Target: RING-type domain-containing protein from Mesangiospermae

Target sequence: MLLSVFLALFLPCAGKGLSAAELSKLPEVAAKELPMGNECAVCLDDIEPEQIARRIPVCNHGFHIECADRWLAKHPFCPVCRGKIDRERLVVDPDGGDGEDSPV

Starting nanobody, numbered sequentially along the chain: QVQLQESGGGLVQAGGSLRLSCAASGSISSISNAGWYRQAPGKEREFVAAIFTGGSTIYADSVKGRFTISRDNAKNTVYLQMNSLKPEDTAVYYCAVAVRRSGIRAYWGQGTQVTVSS

Predicted structure:
């Protein structure tokens, strides 16, 4: 009856960062609306004000979509503040009321 | 065509200070956005600090208040003043500089070792 211990056949293959499905759940907002500013620390370039950017839910730092997704696929934490991205938070609050005035 | 040379690293006692320099050379008119990153043995590279063209700065929480990024545009040089150093600041420090254009590509230095002894 040790088969239940091995039912999680994909656990060792999960890797360190967020999956594509988890990345797609992260908020996307126009860069001008980013609370922490529109400067991307990943590529060291500004995000154009009307460009859609990736916002990190806990710390509100923003990045280019590609920059954030490339980083987070390898590192499950914010590039700036190192705030951990709890995967359970991504599935718990997909479109919650706390971002209430963020209709996006 | 653009090369970055970091300097100023070394061995320092905890609580001490170091100033890193990153000199850009090659066919550039000026640096624009610049940053410092670090990587300790067996760990992933992490963001340390960045300075943007408009003068805004961003710091990792672990260094805020202790480190200061600055630049000298006349010398195409970026600095990282590191005060109150801790053993956990031990890492290879890399400079990165964005070149004016699409802003997609940054040039990276070869790295300079900083070792903070307890």
């Amino acid at each position: 009856m040790l088969l239940s211990v091995f039912l999680a056949l994909f656990l060792p293959c999960a890797g360190k960062g967020l999956s594509a499905a988890e990345l797609s759940k992260l908020p996307e907002v126009a860069a001008k609306e980013l609370p922490m500013g529109n400067e991307c620390a990943v590529c060291l370039d500004d995000i154009e004000p009307e460009q859609i950017a990736r916002r990190i839910p806990v710390c509100n730092h923003g990045f280019h979509i590609e920059c954030a997704d490339r980083w987070l696929a390898k590192h499950p934490f914010c590039p700036v503040c190192r705030g951990k991205i709890d995967r359970e938070r991504l599935v718990v609050d997909p479109d919650g009321g706390d971002g209430e005035d963020s209709p996006v | 065509q653009v090369q970055l040379q970091e300097s100023g690293g070394g061995l320092v006692q905890a609580g001490g200070s170091l100033r890193l320099s990153c000199a850009a050379s090659g066919s550039i008119s000026s640096i624009s956005n610049a940053g410092w990153y670090r990587q300790a043995p067996g760990k992933e590279r992490e963001f340390v600090a960045a300075i943007f063209t408009g003068g805004s700065t961003i710091y990792a929480d672990s260094v805020k208040g202790r480190f200061t990024i600055s630049r000298d545009n006349a010398k195409n040089t970026v600095y990282l003043q590191m005060n109150s150093l801790k053993p956990e600041d031990t890492a290879v420090y890399y400079c990165a500089v964005a070149v004016r254009r699409s802003g997609i590509r940054a040039y990276w230095g070869q790295g300079t070792q900083v070792t903070v002894s307890s």

Every structure and binding outcome described here is a computational prediction, not a measurement.

## Round 1

Q: The starting nanobody has no reliable pose, so its contacts are unknown. True or false: making F52→T in CDR2 with V97→F, A98→V and S102→N in CDR3 changes predicted binding very little.

A: False; predicted binding deteriorates. The variant also lacks a reliable pose, so contacts cannot explain the result. The starting design stays.

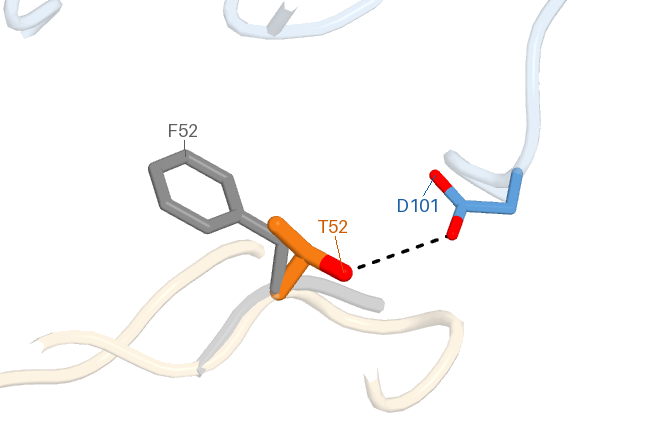
F52→T near target D101, with the old binder laid onto the new pose; close-ups show old side chains gray, new ones orange and target residues blue. These views use one predicted model apiece and draw its polar contacts as dashes; a bond that most other predictions lack is treated as absent in the text.

## Round 2

Q: V99 in CDR3 has no known contacts. Compare the V99→R variant with the starting design: which is predicted to bind more tightly?

A: The variant, which becomes the best design so far. It takes up a defined pose, yet R99 makes no lasting contact with the target, so the contacts leave the gain unexplained.

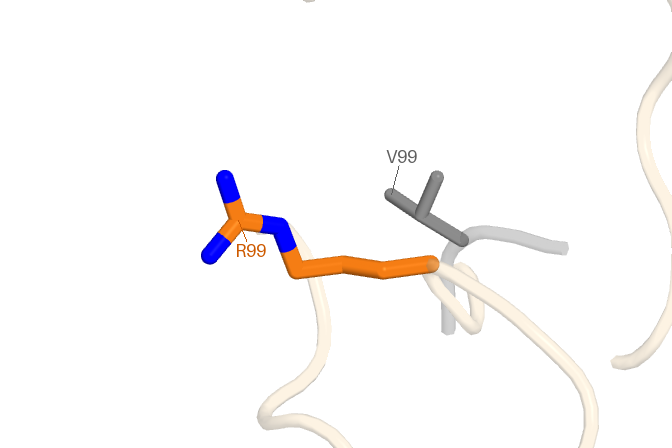
V99→R, with no target residue close enough to be drawn.

## Round 3

Q: N33 in CDR1 rests on target L44 and hydrogen-bonds to its backbone, while I58 in CDR2 lies against target E39 and V80. V97 grazes target L44, and S102 has no steady partner. Might you tell me if N33→Y, I58→N, V97→W and S102→R together weaken predicted binding?

A: Yes, greatly, and the changes are dropped. No dependable pose remains. Losing N33's hydrogen bond or I58's hydrophobic surface could be responsible, but no change can be singled out.

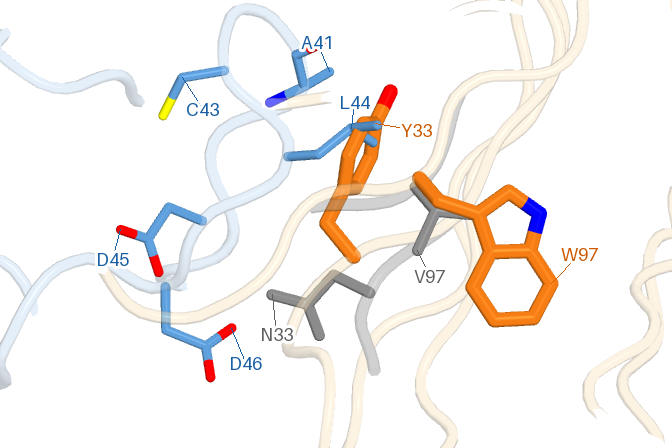
N33→Y and V97→W laid onto the earlier pose, near target A41 and C43 through D46.

## Round 4

Q: S102 in CDR3 makes no consistent target contact. True or false: compared with the best design so far, S102→R alone changes predicted binding very little.

A: True, and serine stays. R102 lies against target H64 and forms a salt bridge with target E66. Perhaps the cost of ordering a long, flexible side chain offsets these contacts.

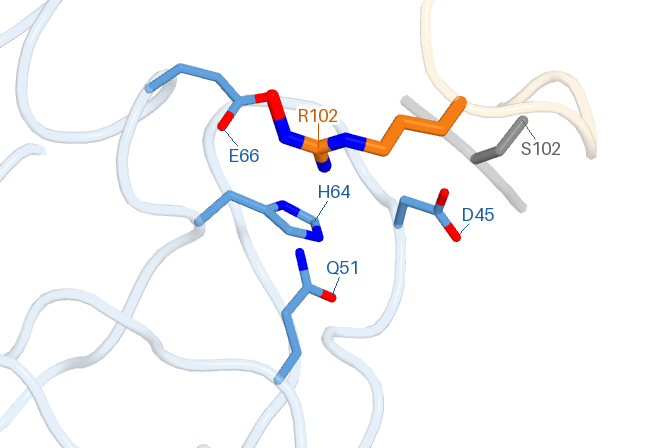
S102→R with target D45, Q51, H64 and E66.

## Round 5

Q: R100 in CDR3 only brushes target D45. Which is predicted to bind more tightly, the R100→Y variant or the best design so far?

A: The best design so far, by a wide margin. The variant has no trustworthy pose. A rigid aromatic ring may fit poorly where the loop approaches target D45.

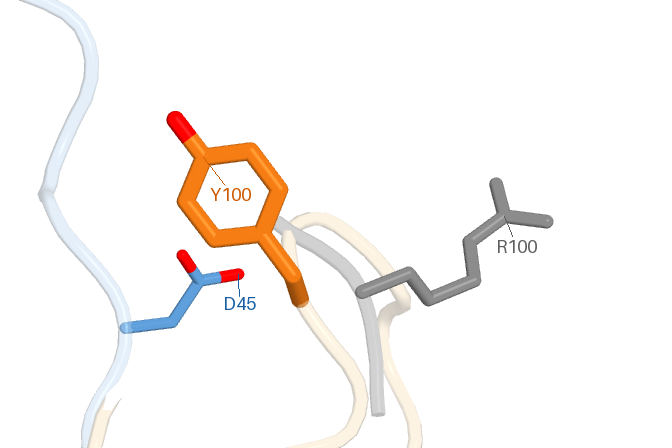
R100→Y beside target D45.

## Round 6

Q: F52 lies against target E39, L44 and D45. V97 grazes target L44, while S102 and G103 have no steady partners. Do F52→E, V97→L, S102→M and G103→P make this a weaker binder in the prediction?

A: Yes, much weaker, and the set is discarded. The pose becomes uncertain. Glutamate between two acidic target residues would plausibly be repelled, though proline could also distort CDR3.

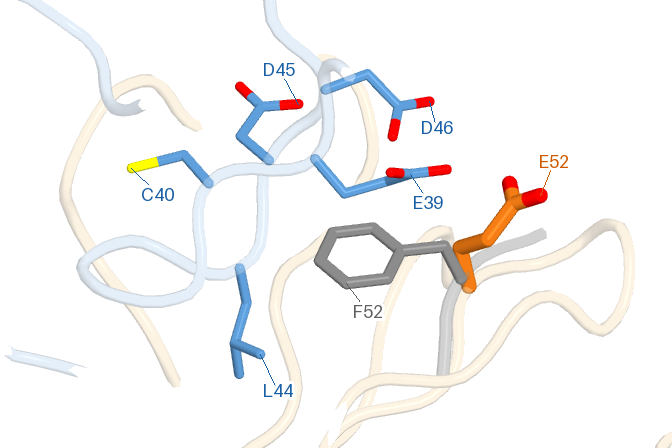
F52→E laid onto the earlier pose, near target E39, C40, L44, D45 and D46.

## Round 7

Q: In CDR3, A98 rests on target L44, R100 brushes target D45, and I104 and R105 make no lasting contact. True or false: A98→G, R100→G, I104→T and R105→P together change predicted binding very little.

A: False; predicted binding improves greatly, and all four changes are kept. G100 forms a backbone-to-backbone hydrogen bond with target C43, and P105 sits against target C43 and L44. G98 lightly touches that same pair, and T104 grazes target V42 and C43. R99 now meets target D45 in a salt bridge.

The glycines probably let the loop lie closer, while proline may steady it and supply a nonpolar surface. Their separate contributions are unknown.

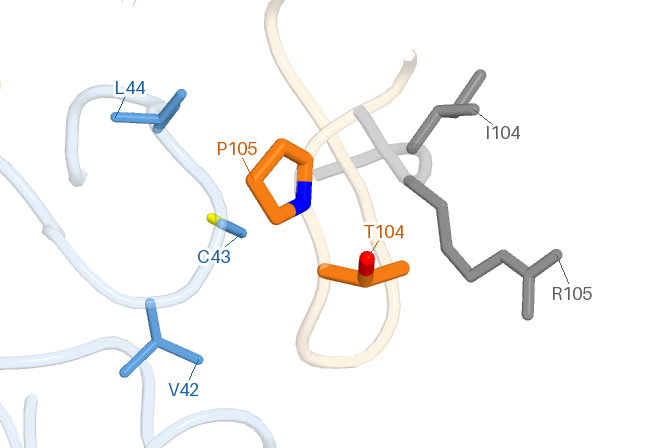
I104→T and R105→P near target V42, C43 and L44, with the old binder laid onto the new pose.

## Round 8

Q: F52 in CDR2 covers target E39, L44 and D45. Compare the F52→N variant with the best design so far: which is expected to bind more tightly?

A: The best design so far, by a long way, so F52 stays. N52 merely grazes target E39. Although N33 gains a hydrogen bond to target D46, three links to the target vanish: S56's hydrogen bond to E39, R99's salt bridge with D45 and G100's backbone bond to C43. The broad ring seems to support contacts well beyond its own.

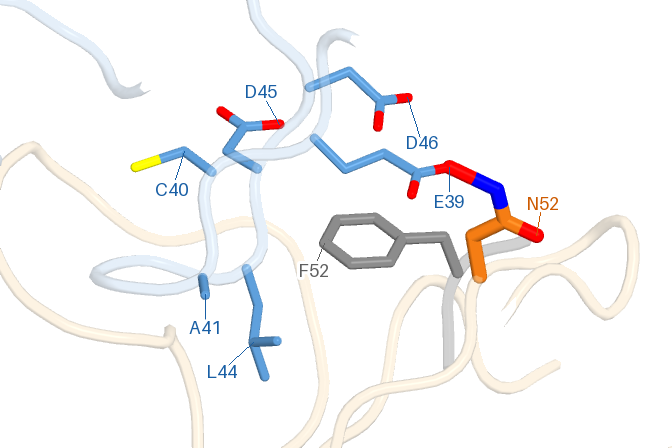
F52→N with target E39, C40, A41, L44, D45 and D46.

## Round 9

Q: G35 in CDR1 makes slight contact with target L44. I was wondering whether G35→Y weakens predicted binding.

A: Yes, severely, and glycine stays. The variant finds no reliable pose. Tyrosine probably fills space that target L44 needs.

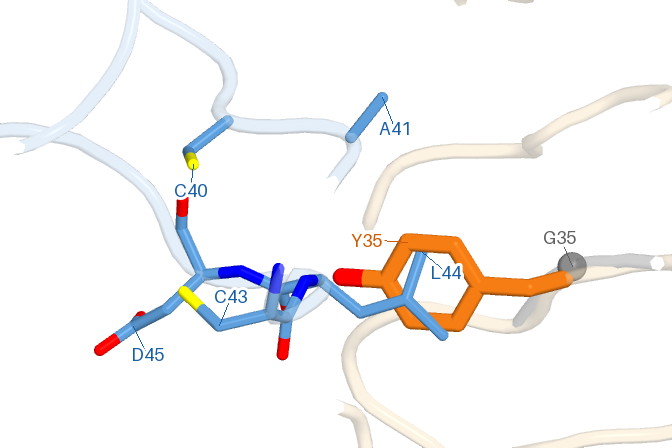
G35→Y laid onto the earlier pose, near target C40, A41, C43, L44 and D45.

## Round 10

Q: G35 grazes target L44, and R99 forms a salt bridge with target D45. S102 brushes target E66 and R70, and G103 brushes target V42, C43, C67 and R70. True or false: G35→S, R99→D, S102→T and G103→I together change predicted binding very little.

A: False; predicted binding deteriorates sharply, and none is kept. The pose is no longer dependable. Aspartate at 99 may repel target D45, and replacing either glycine may crowd the interface, but these effects cannot be separated.

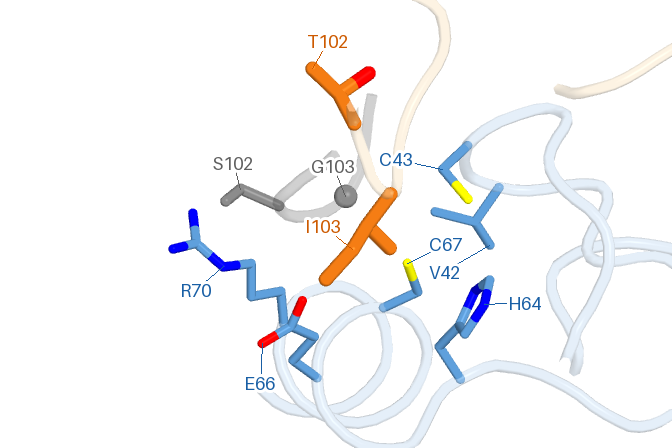
G103→I and S102→T laid onto the earlier pose, near target V42, C43, H64, E66, C67 and R70.

## Round 11

Q: G35 lies just within reach of target L44. Which is predicted to bind more tightly, the G35→L variant or the best design so far?

A: The best design so far, by a large margin. Leucine, like tyrosine, leaves no convincing pose. Although it is a natural partner for another leucine, there appears to be too little room here.

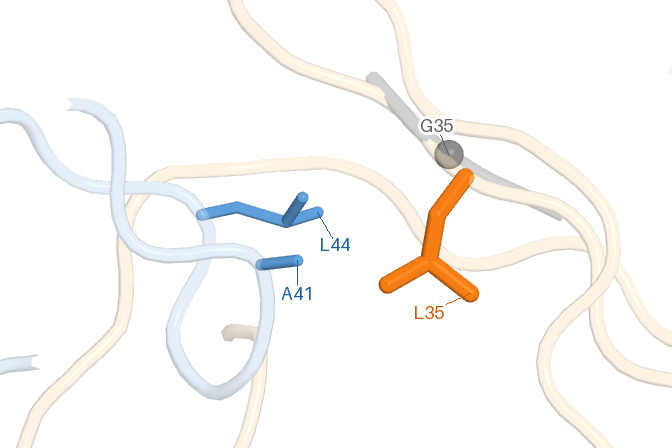
G35→L beside target A41 and L44.

## Round 12

Q: The backbone of G100 hydrogen-bonds to that of target C43. Could you tell me if G100→I makes this a weaker binder in the prediction?

A: Yes, far weaker, so G100 remains. No reliable pose is found. A branched side chain likely prevents the close approach or backbone shape that glycine allows, which would also fit the earlier result with tyrosine.

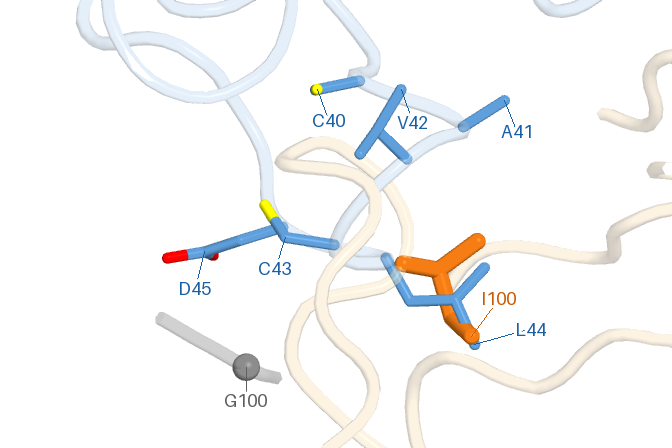
G100→I laid onto the earlier pose, near target C40 through D45.

## Round 13

Q: In the current CDR3, S102 lightly touches target E66 and R70. True or false: compared with the best design so far, S102→R changes predicted binding very little.

A: False; predicted binding improves, and the change is kept. R102 lies against target C43, H64, E66 and C67, forms a salt bridge with target D45 and hydrogen-bonds to target H64. Its backbone also hydrogen-bonds to target R70.

R99 gives up its packing and salt bridge with target D45, and G100 loses its bond to target C43. Both now hydrogen-bond to that D45 through their backbones, and framework Y37 settles against target L44. Since the same change made little difference in round 4, the remodelled loop probably positions the arginine better.

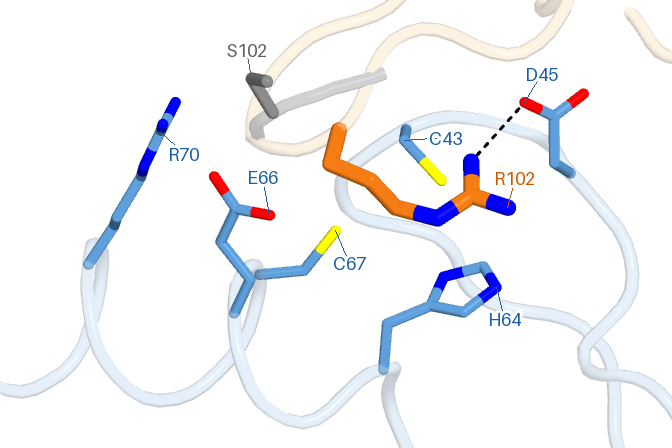
S102→R with target C43, D45, H64, E66, C67 and R70.

## Round 14

Q: G98 in CDR3 skims target C43, L44 and D45. Compare the G98→D variant with the best design so far: which is predicted to bind more tightly?

A: The best design so far, by a wide margin, and it stays. The variant has no settled pose. Aspartate probably crowds this close approach while bringing a negative charge near target D45.

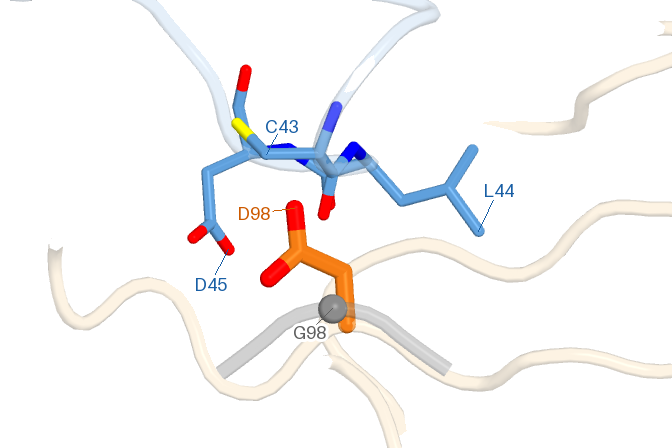
G98→D laid onto the earlier pose, near target C43, L44 and D45.

## Round 15

Q: N33 hydrogen-bonds to the backbone of target L44, F52 covers target E39, L44 and D45, and S56 hydrogen-bonds to target E39. R102 bridges to target D45 and contacts the patch around target H64. Do N33→L, F52→L, S56→Y and R102→L weaken predicted binding?

A: Yes, greatly, and they are dropped. The pose becomes unreliable. Leucines cannot reproduce the side-chain polar bonds of N33 and R102, a plausible cause, though the other changes may contribute.

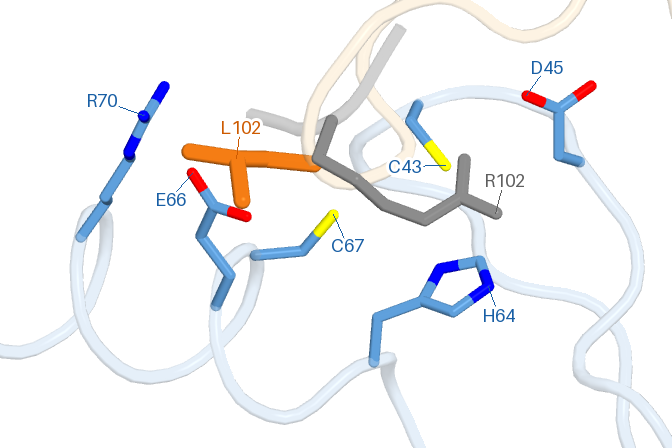
R102→L laid onto the earlier pose, near target C43, D45, H64, E66, C67 and R70.

## Round 16

Q: A50 in CDR2 just reaches target L44. True or false: A50→F changes predicted binding very little.

A: False; predicted binding deteriorates steeply, and alanine stays. No credible pose survives. As at position 35, a large side chain probably takes up the space for target L44.

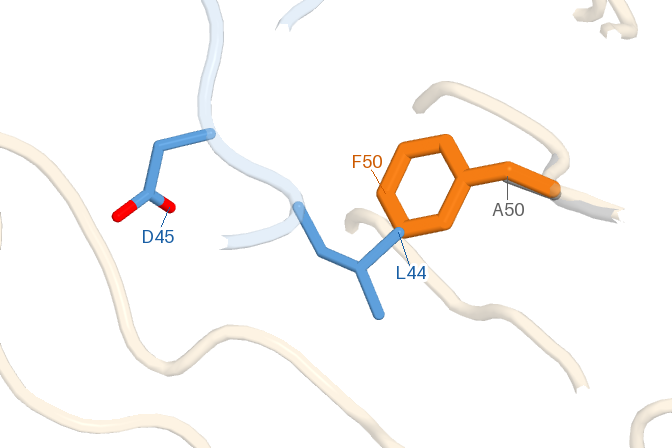
A50→F laid onto the earlier pose, near target L44 and D45.

## Round 17

Q: N33 holds the backbone of target L44, F52 rests on target E39, L44 and D45, S56 hydrogen-bonds to target E39, and G98 skims target C43 through D45. Which is predicted to bind more tightly, the best design so far or a variant with N33→V, F52→R, S56→H and G98→Y?

A: The best design so far, by a long way. The variant lacks a dependable pose. Arginine might seem suited to the acidic neighbors, but the set also removes N33's amide and F52's ring and adds bulk at 98, any of which could matter.

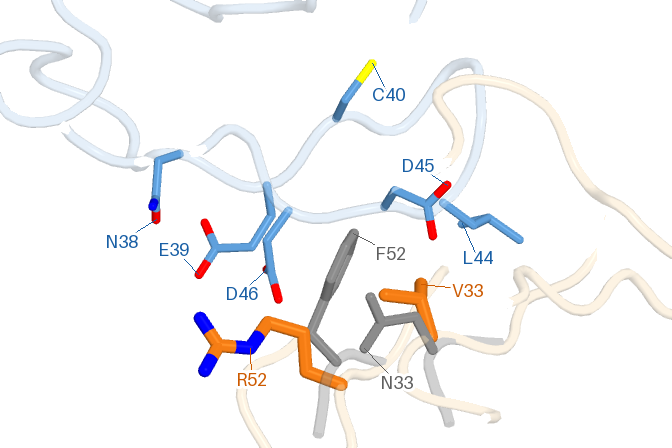
F52→R and N33→V laid onto the earlier pose, near target N38, E39, C40, L44, D45 and D46.

## What this target wants

The best design overall comes from round 13 and carries A98→G, V99→R, R100→G, S102→R, I104→T and R105→P. It has a confidently modelled interface and is predicted to bind far better than the starting nanobody.

Final sequence: QVQLQESGGGLVQAGGSLRLSCAASGSISSISNAGWYRQAPGKEREFVAAIFTGGSTIYADSVKGRFTISRDNAKNTVYLQMNSLKPEDTAVYYCAVGRGRRGTPAYWGQGTQVTVSS

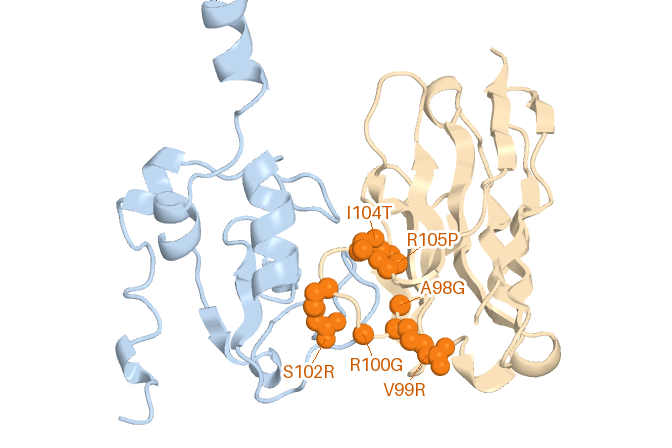
The final complex, with the target pale blue, the binder pale orange and side chains that differ from the start as orange spheres.

The predictions favor a snug pocket for target L44, lined by binder N33, Y37, F52 and P105. They favor an aromatic ring at 52, a hydrogen-bonding side chain at 33, and small residues at 35, 50 and 98. At target D45, they favor backbone hydrogen bonds from R99 and G100 plus a salt bridge from R102, which helps only in the remodelled CDR3.

Around this core, polar S56 and hydrophobic I58 meet target E39, and I58 also reaches target V80. The framework contributes too, though it was never varied: binder Y37 hydrogen-bonds to the backbone of target A41, F47 covers target A41 and V80, and D61 rests on target C81. Binder E44 hydrogen-bonds to target H75, and binder E46 forms a salt bridge with target R82.

The predictions argue against bulk at 35, 50 or 100, against trading F52's ring for a small polar group, and against acidic side chains near target D45, most directly at 98. A light contact here often seems to mark a tight fit with little room to spare.